Reshaping a nanobody against a FeoA-like protein

The starting design is a nanobody modelled against the ferrous iron transporter FeoA-like domain-containing protein of Corynebacterium flavescens. Its CDR3 loop runs alongside a target strand, while CDR1 and CDR2 face a helix. Every structure and binding outcome here comes from computation, and none has been measured.

Target sequence: MSFLRRAASGDTPAQPLLSLFSIPVGHSCVLQHVGEEFLSRPMRQRMAELGLRAGTHIAICQKTAGGGRVLRIGNTRYAVDKDTSKQLMVAAGEN

Starting nanobody: QVQLVESGGGLVQAGGSLTLSCVASGRTSSINLNGWFRQAPGKEREFVAAINTRDGVTNYADSVKGRFTISRDDAKNTVYLQMNSLKPEETAVYYCAALTYSYERGIPRINTYWGQGTQVTVSS

Residues are numbered sequentially along each chain, without an antibody numbering scheme. Binder residues 107 to 112 follow the target from Y78 to T84, with backbone hydrogen bonds to target A79, D81 and T84. Binder L33, L99 and Y101 rest on the target helix at M43, M47 and L50, respectively. Each mutant is made from, and compared with, the working design, meaning the best so far. All swaps are in the binder.

Binder P108 lies against target Y78 and shares a backbone hydrogen bond with A79. Is predicted binding lost with P108I? No, it's preserved at about the same level. Isoleucine adds contact with target T76 and, having the backbone NH that proline lacks, bonds to R77. These additions bring no clear benefit, so the swap is not kept.

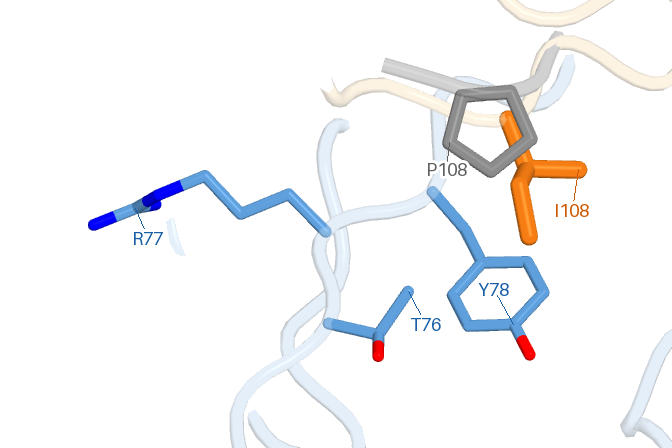
P108I beside target T76, R77 and Y78, with the old side chain gray, the new one orange and target residues blue. Here and below, any dashes link polar atoms that lie close in one sampled model; the description keeps to bonds found in a majority of the models.

Binder N32 and A50 graze target R46 and P42, Y101 meets target L50, and T112 hydrogen-bonds to target D81 and T84. Is predicted binding better after N32V+A50G+Y101V+T112P, or not? Not. It's far worse, and no reliable pose emerges. Proline may disrupt the backbone bonding at 112, but the blame cannot be assigned to one swap.

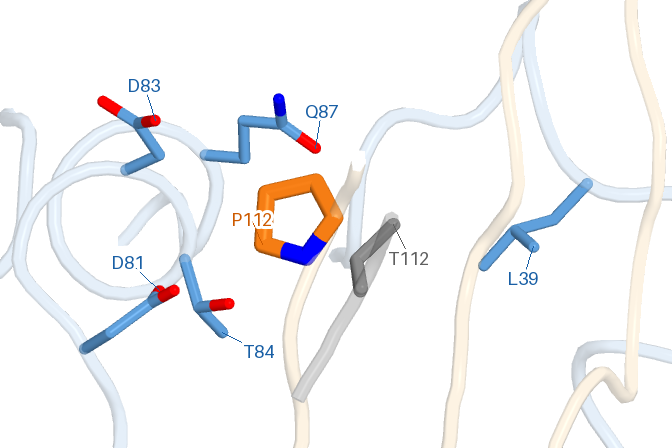
T112P near target D81, D83 and T84.

Take binder T112 alone, with its hydrogen bonds to target D81 and T84. What does T112S do to predicted affinity? It lowers it sharply, leaving the binder's placement uncertain. Serine retains a hydroxyl, so threonine's methyl group may matter for packing or for orienting that hydroxyl.

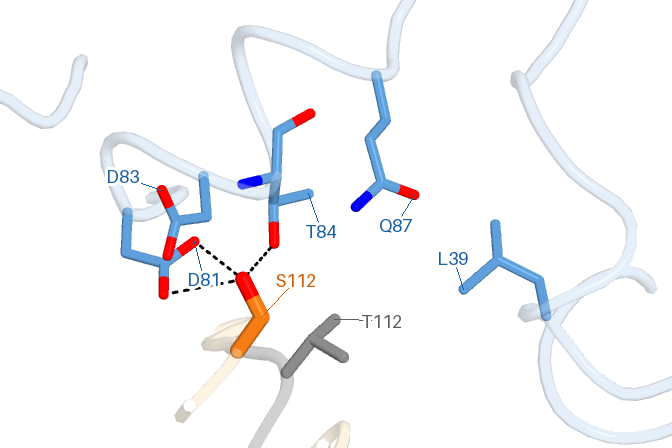
T112S near target D81, D83 and T84.

Binder R54 sits near the like-charged target R46, while L99, Y101 and P108 touch target M47, L50 and Y78. Is binding lost with R54K+L99I+Y101F+P108W? Yes, predicted binding declines steeply. There is no dependable structure to explain why. Bulky tryptophan or the altered branching at 99 could fit poorly, but neither is tested alone.

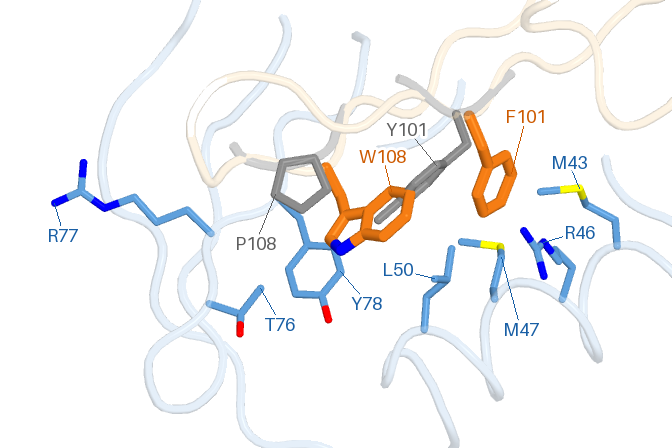
P108W and Y101F among target M47, L50, R77 and Y78.

Binder R54, L99, Y101 and T112 face target R46, M47, L50 and T84, respectively. Is binding better after R54N+L99E+Y101R+T112V, or not? It's predicted to be worse, with an unresolved pose. Putting charges against hydrophobic residues and removing the hydroxyl at 112 may outweigh any relief of repulsion at 54.

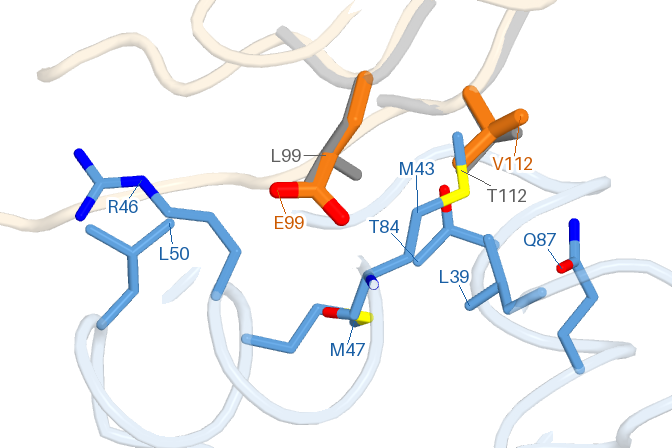
T112V and L99E near target M43, M47 and T84, with the mutant laid onto the earlier pose.

Binder Y101 leans on target L50. What does Y101S do to modelled affinity? It lowers it. Serine scarcely reaches that leucine, and a new contact between binder L99 and target M43 does not compensate. Position 101 seems to need enough nonpolar bulk to cover this part of the helix.

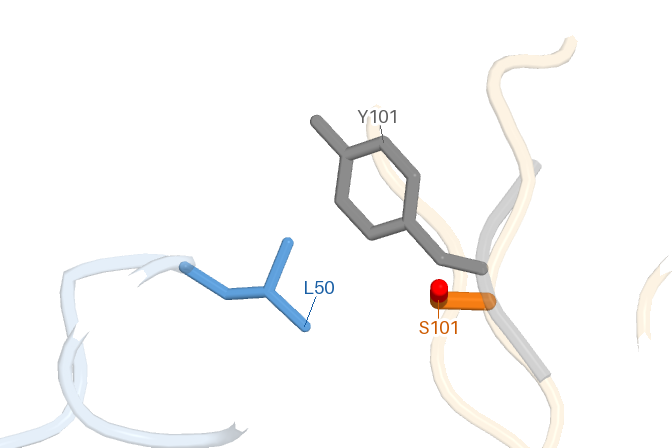
Y101S beside target L50.

Binder L33 rests against target M43. Is binding lost with L33N? Yes, computed binding declines, and the pose becomes doubtful. Asparagine is close to leucine in size, so its polar amide is the likely problem beside a greasy methionine.

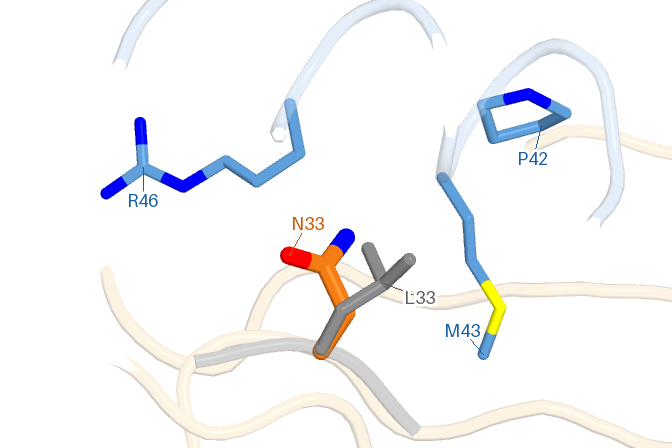
L33N near target P42, M43 and R46, with the mutant laid onto the earlier pose.

Binder I31 has no lasting target contact, while L99, Y101 and P108 meet target M47, L50 and Y78. Is predicted binding better after I31D+L99F+Y101I+P108I, or not? Better, yes, and all four swaps enter the working design.

D31 forms a salt bridge with target R46, F99 spreads across target M43, R46 and M47, and I101 touches target R46 and L50. I108 again bonds to the backbone of target R77. Charge pairing and fuller coverage of the helix plausibly help, since P108I alone made little difference, but this mutant cannot separate the contributions.

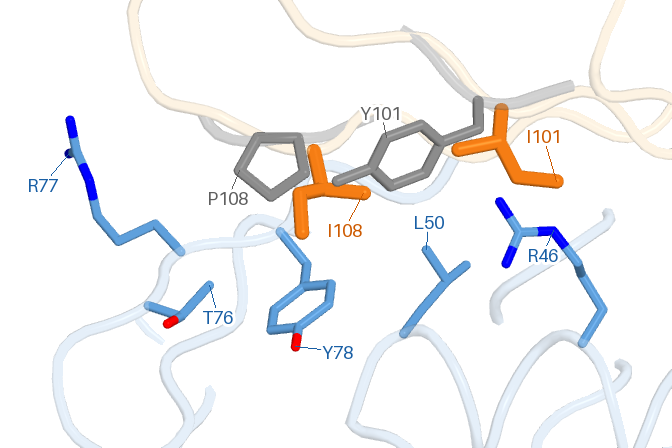
P108I and Y101I with target R46, L50, R77 and Y78.

Binder Y103 skims target R46 and L50, and I107 lies along target R77 to A79. Binder I110 nestles against target M47 and V80, and T112 bonds to target D81 and T84. Is binding lost with Y103I+I107Y+I110R+T112N? Yes, predicted binding falls a long way, and no trustworthy pose remains. Arginine in the hydrophobic site at 110 is one suspect, as is replacing the sensitive T112.

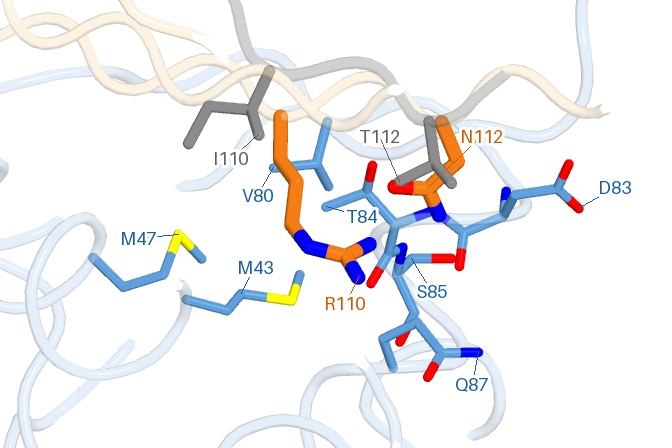
I110R and T112N near target M47, V80 and T84, with the mutant laid onto the earlier pose.

Besides touching target M47 and V80, binder I110 pairs its backbone with target A79 and D81. What does I110M do to predicted affinity? It raises it, and the swap is carried forward. Methionine keeps those contacts and reaches target L52, suggesting that a longer, flexible chain fills the site better. Elsewhere, binder L33, F47 and A50 settle onto target F38, while some contacts with target P42 and a salt bridge to E49 disappear, so the benefit may not be purely local.

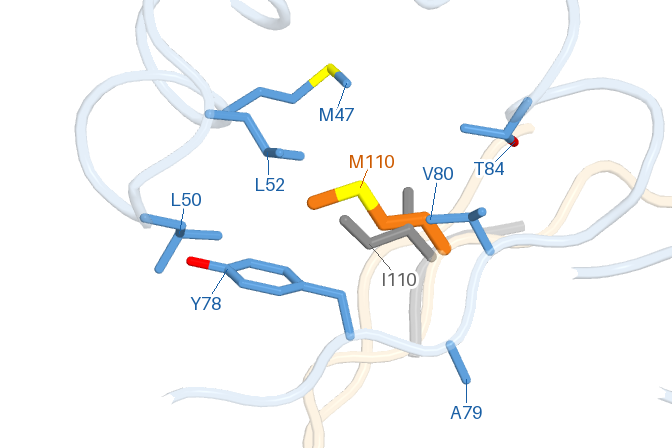
I110M among target M47, L52 and V80.

Binder Y103 now hydrogen-bonds to target R46 and touches L50. Is predicted binding better after Y103T, or not? Not better; about unchanged, and tyrosine stays. Threonine makes no persistent target contact, which suggests that the tyrosine's interactions contribute little overall.

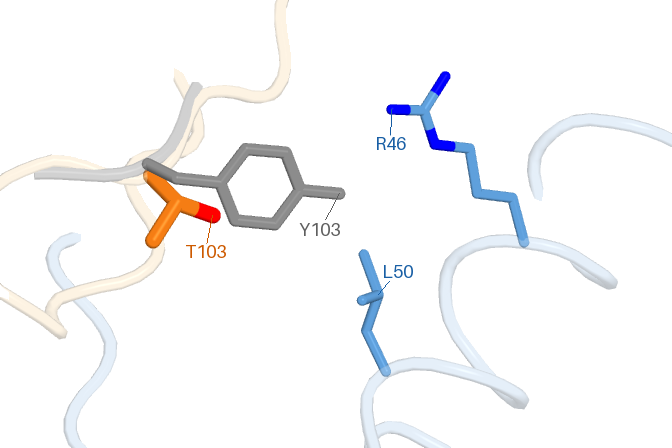
Y103T near target R46 and L50.

Binder A97 just brushes target F38. Is binding lost with A97R? Yes, modelled binding declines. Arginine hydrogen-bonds to the backbone of target F38, but binder L33, F47 and A50 all lose their hold on that residue. The new bond apparently cannot repay the lost packing.

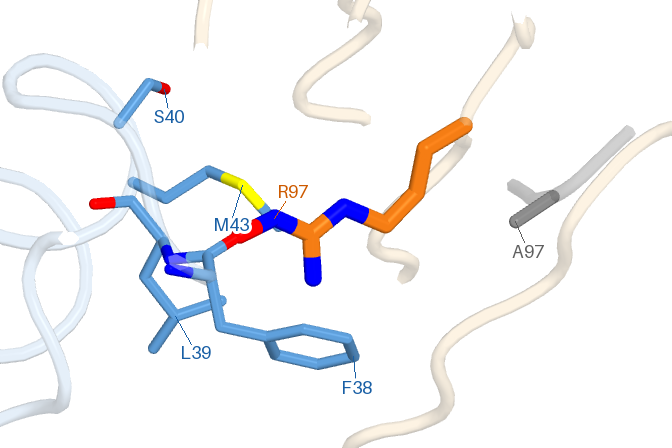
A97R beside target F38, L39, S40 and M43.

Binder F99 now sits among target F38, L39, M43, M47 and T84. What does the reversal F99L do to expected affinity? It lowers it greatly. Of those partners, leucine retains only M43, and binder L33 and F47 also come away from target F38. This isolates the value of F99, whose broad ring probably ties the target's loop and helix into one binding surface.

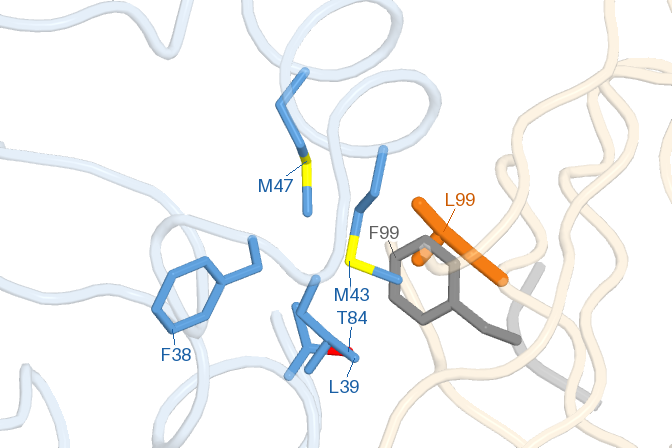
F99L among target F38, L39, M43, M47 and T84.

Return to binder A97, at the edge of target F38. Is predicted binding better after A97M, or not? Not. It's worse. Methionine finds no stable target partner, and binder L33, F47 and A50 again lose target F38. Since charged and nonpolar replacements cause the same loss, size is the likely difficulty.

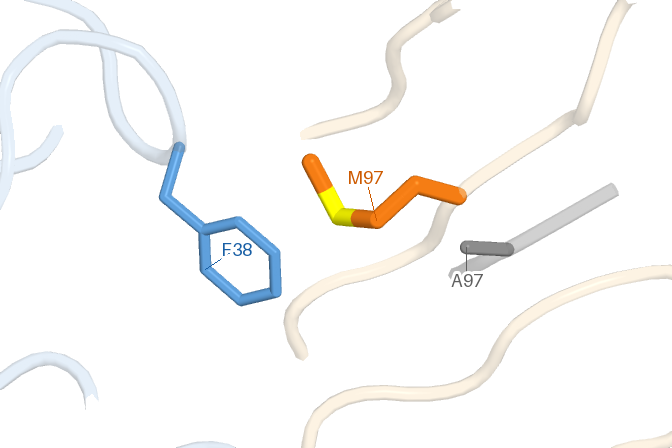
A97M beside target F38.

Binder N52 makes only glancing contact with target S40, P42 and M43. What does N52Y do to computed affinity? It raises it, and Y52 joins the working design. Tyrosine lies against target P42 and M43, where a wide ring probably covers nonpolar surface that a small amide cannot. The gain comes despite lost packing between binder W114 and target D83.

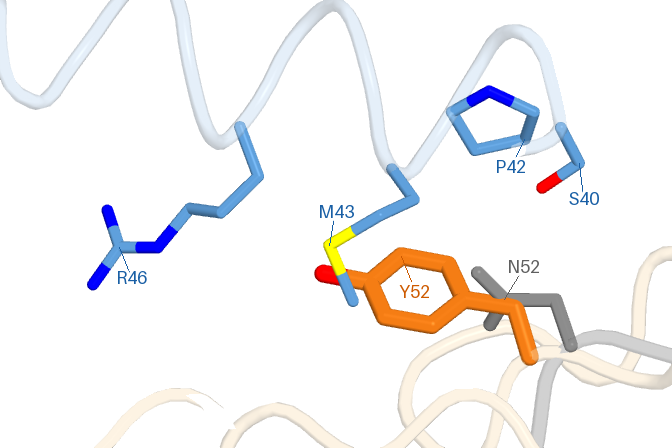
N52Y near target S40, P42, M43 and R46.

Binder V57, R109 and N111 touch target P42, A79 and D81, and M110 reaches target M47, L52 and V80. Is binding lost with V57S+R109Y+M110I+N111R? Yes, predicted binding drops heavily. Y109 and R111 keep their predecessors' partners, but S57 hardly meets target P42 and I110 no longer reaches target L52. Undoing the helpful methionine probably accounts for some of the loss, though the other swaps may add to it.

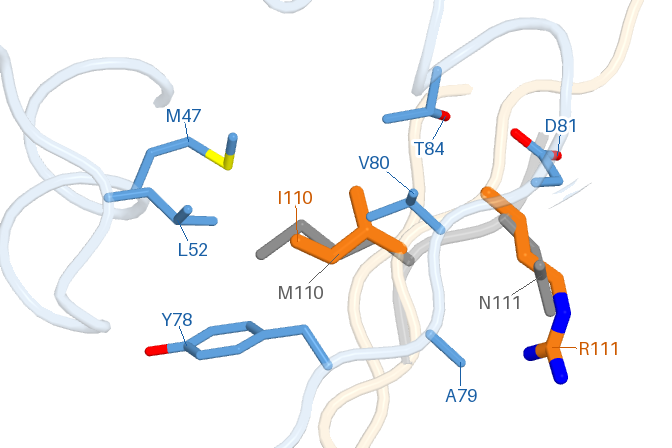
M110I and N111R near target M47, L52, V80 and D81.

Binder G35 is only just within reach of target F38. Is predicted binding better after G35D, or not? It's worse. Aspartate hydrogen-bonds to target S40 and touches M43, but the binder shifts, and its L33 loses target F38 and L39. A charged side chain where there was none seems to disturb the surrounding hydrophobic fit.

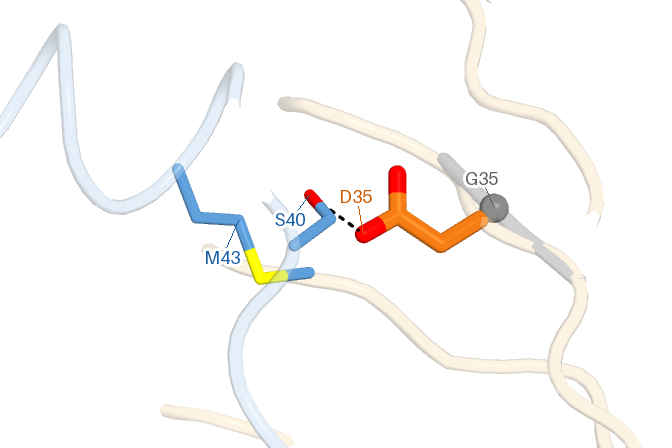
G35D near target S40 and M43, with the old binder laid onto the new pose.

With Y52 in place, binder F99 still contacts target F38, L39, M43, M47 and T84. What does F99L do to predicted affinity in this setting? Again it lowers it greatly. Leucine holds only target L39 and M43, and binder L33, F47 and A50 release target F38. Y52 gains a hydrogen bond and packing with target R46, but these appear unable to replace the ring at 99.

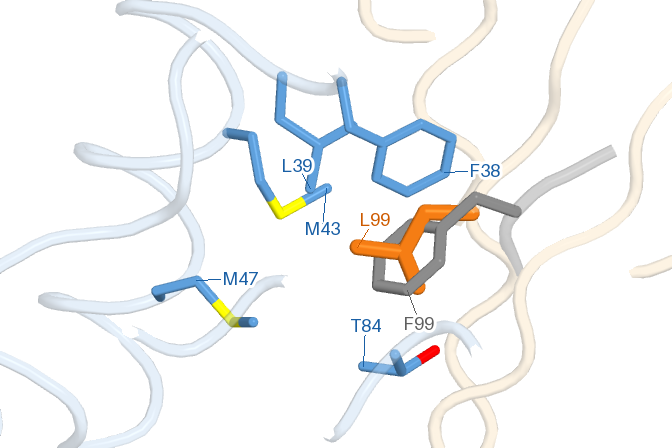
F99L with target F38, L39, M43, M47 and T84.

The best design overall carries I31D+N52Y+L99F+Y101I+P108I+I110M. It is predicted to bind far better than the start, and its interface is modelled with confidence.

Final nanobody: QVQLVESGGGLVQAGGSLTLSCVASGRTSSDNLNGWFRQAPGKEREFVAAIYTRDGVTNYADSVKGRFTISRDDAKNTVYLQMNSLKPEETAVYYCAAFTISYERGIIRMNTYWGQGTQVTVSS

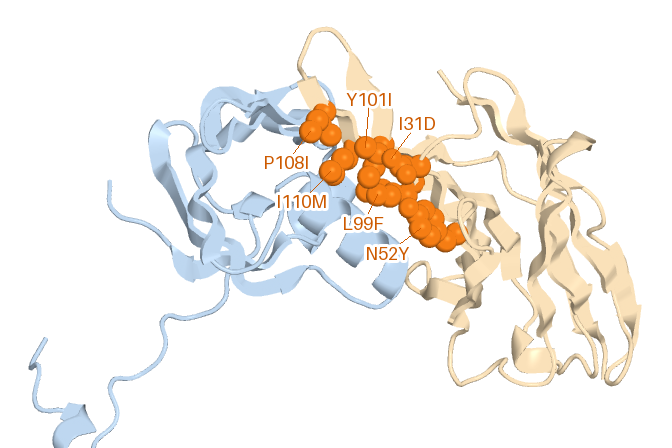
The whole final complex, with the target pale blue, the binder pale orange and side chains that differ from the start as orange spheres.

The predictions favor a binder that pairs its CDR3 backbone with target R77, A79 and D81 while covering the neighboring hydrophobic surface. Single swaps support phenylalanine at binder 99, spanning target F38 to M47; methionine at 110, reaching target L52; and tyrosine at 52, over target P42 and M43. They also favor keeping leucine at 33, threonine at 112 and a sizeable, largely nonpolar side chain at 101. Aspartate at 31, opposite target R46, and isoleucine at 108 make chemical sense, but show a benefit only as part of a group. Position 103 appears more forgiving.

The predictions argue against bulk at binder 97, aspartate at 35, small or polar replacements in the hydrophobic contacts and, less certainly, charge at 99 or 110. They also disfavor gaining a hydrogen bond at the cost of the packing around target F38.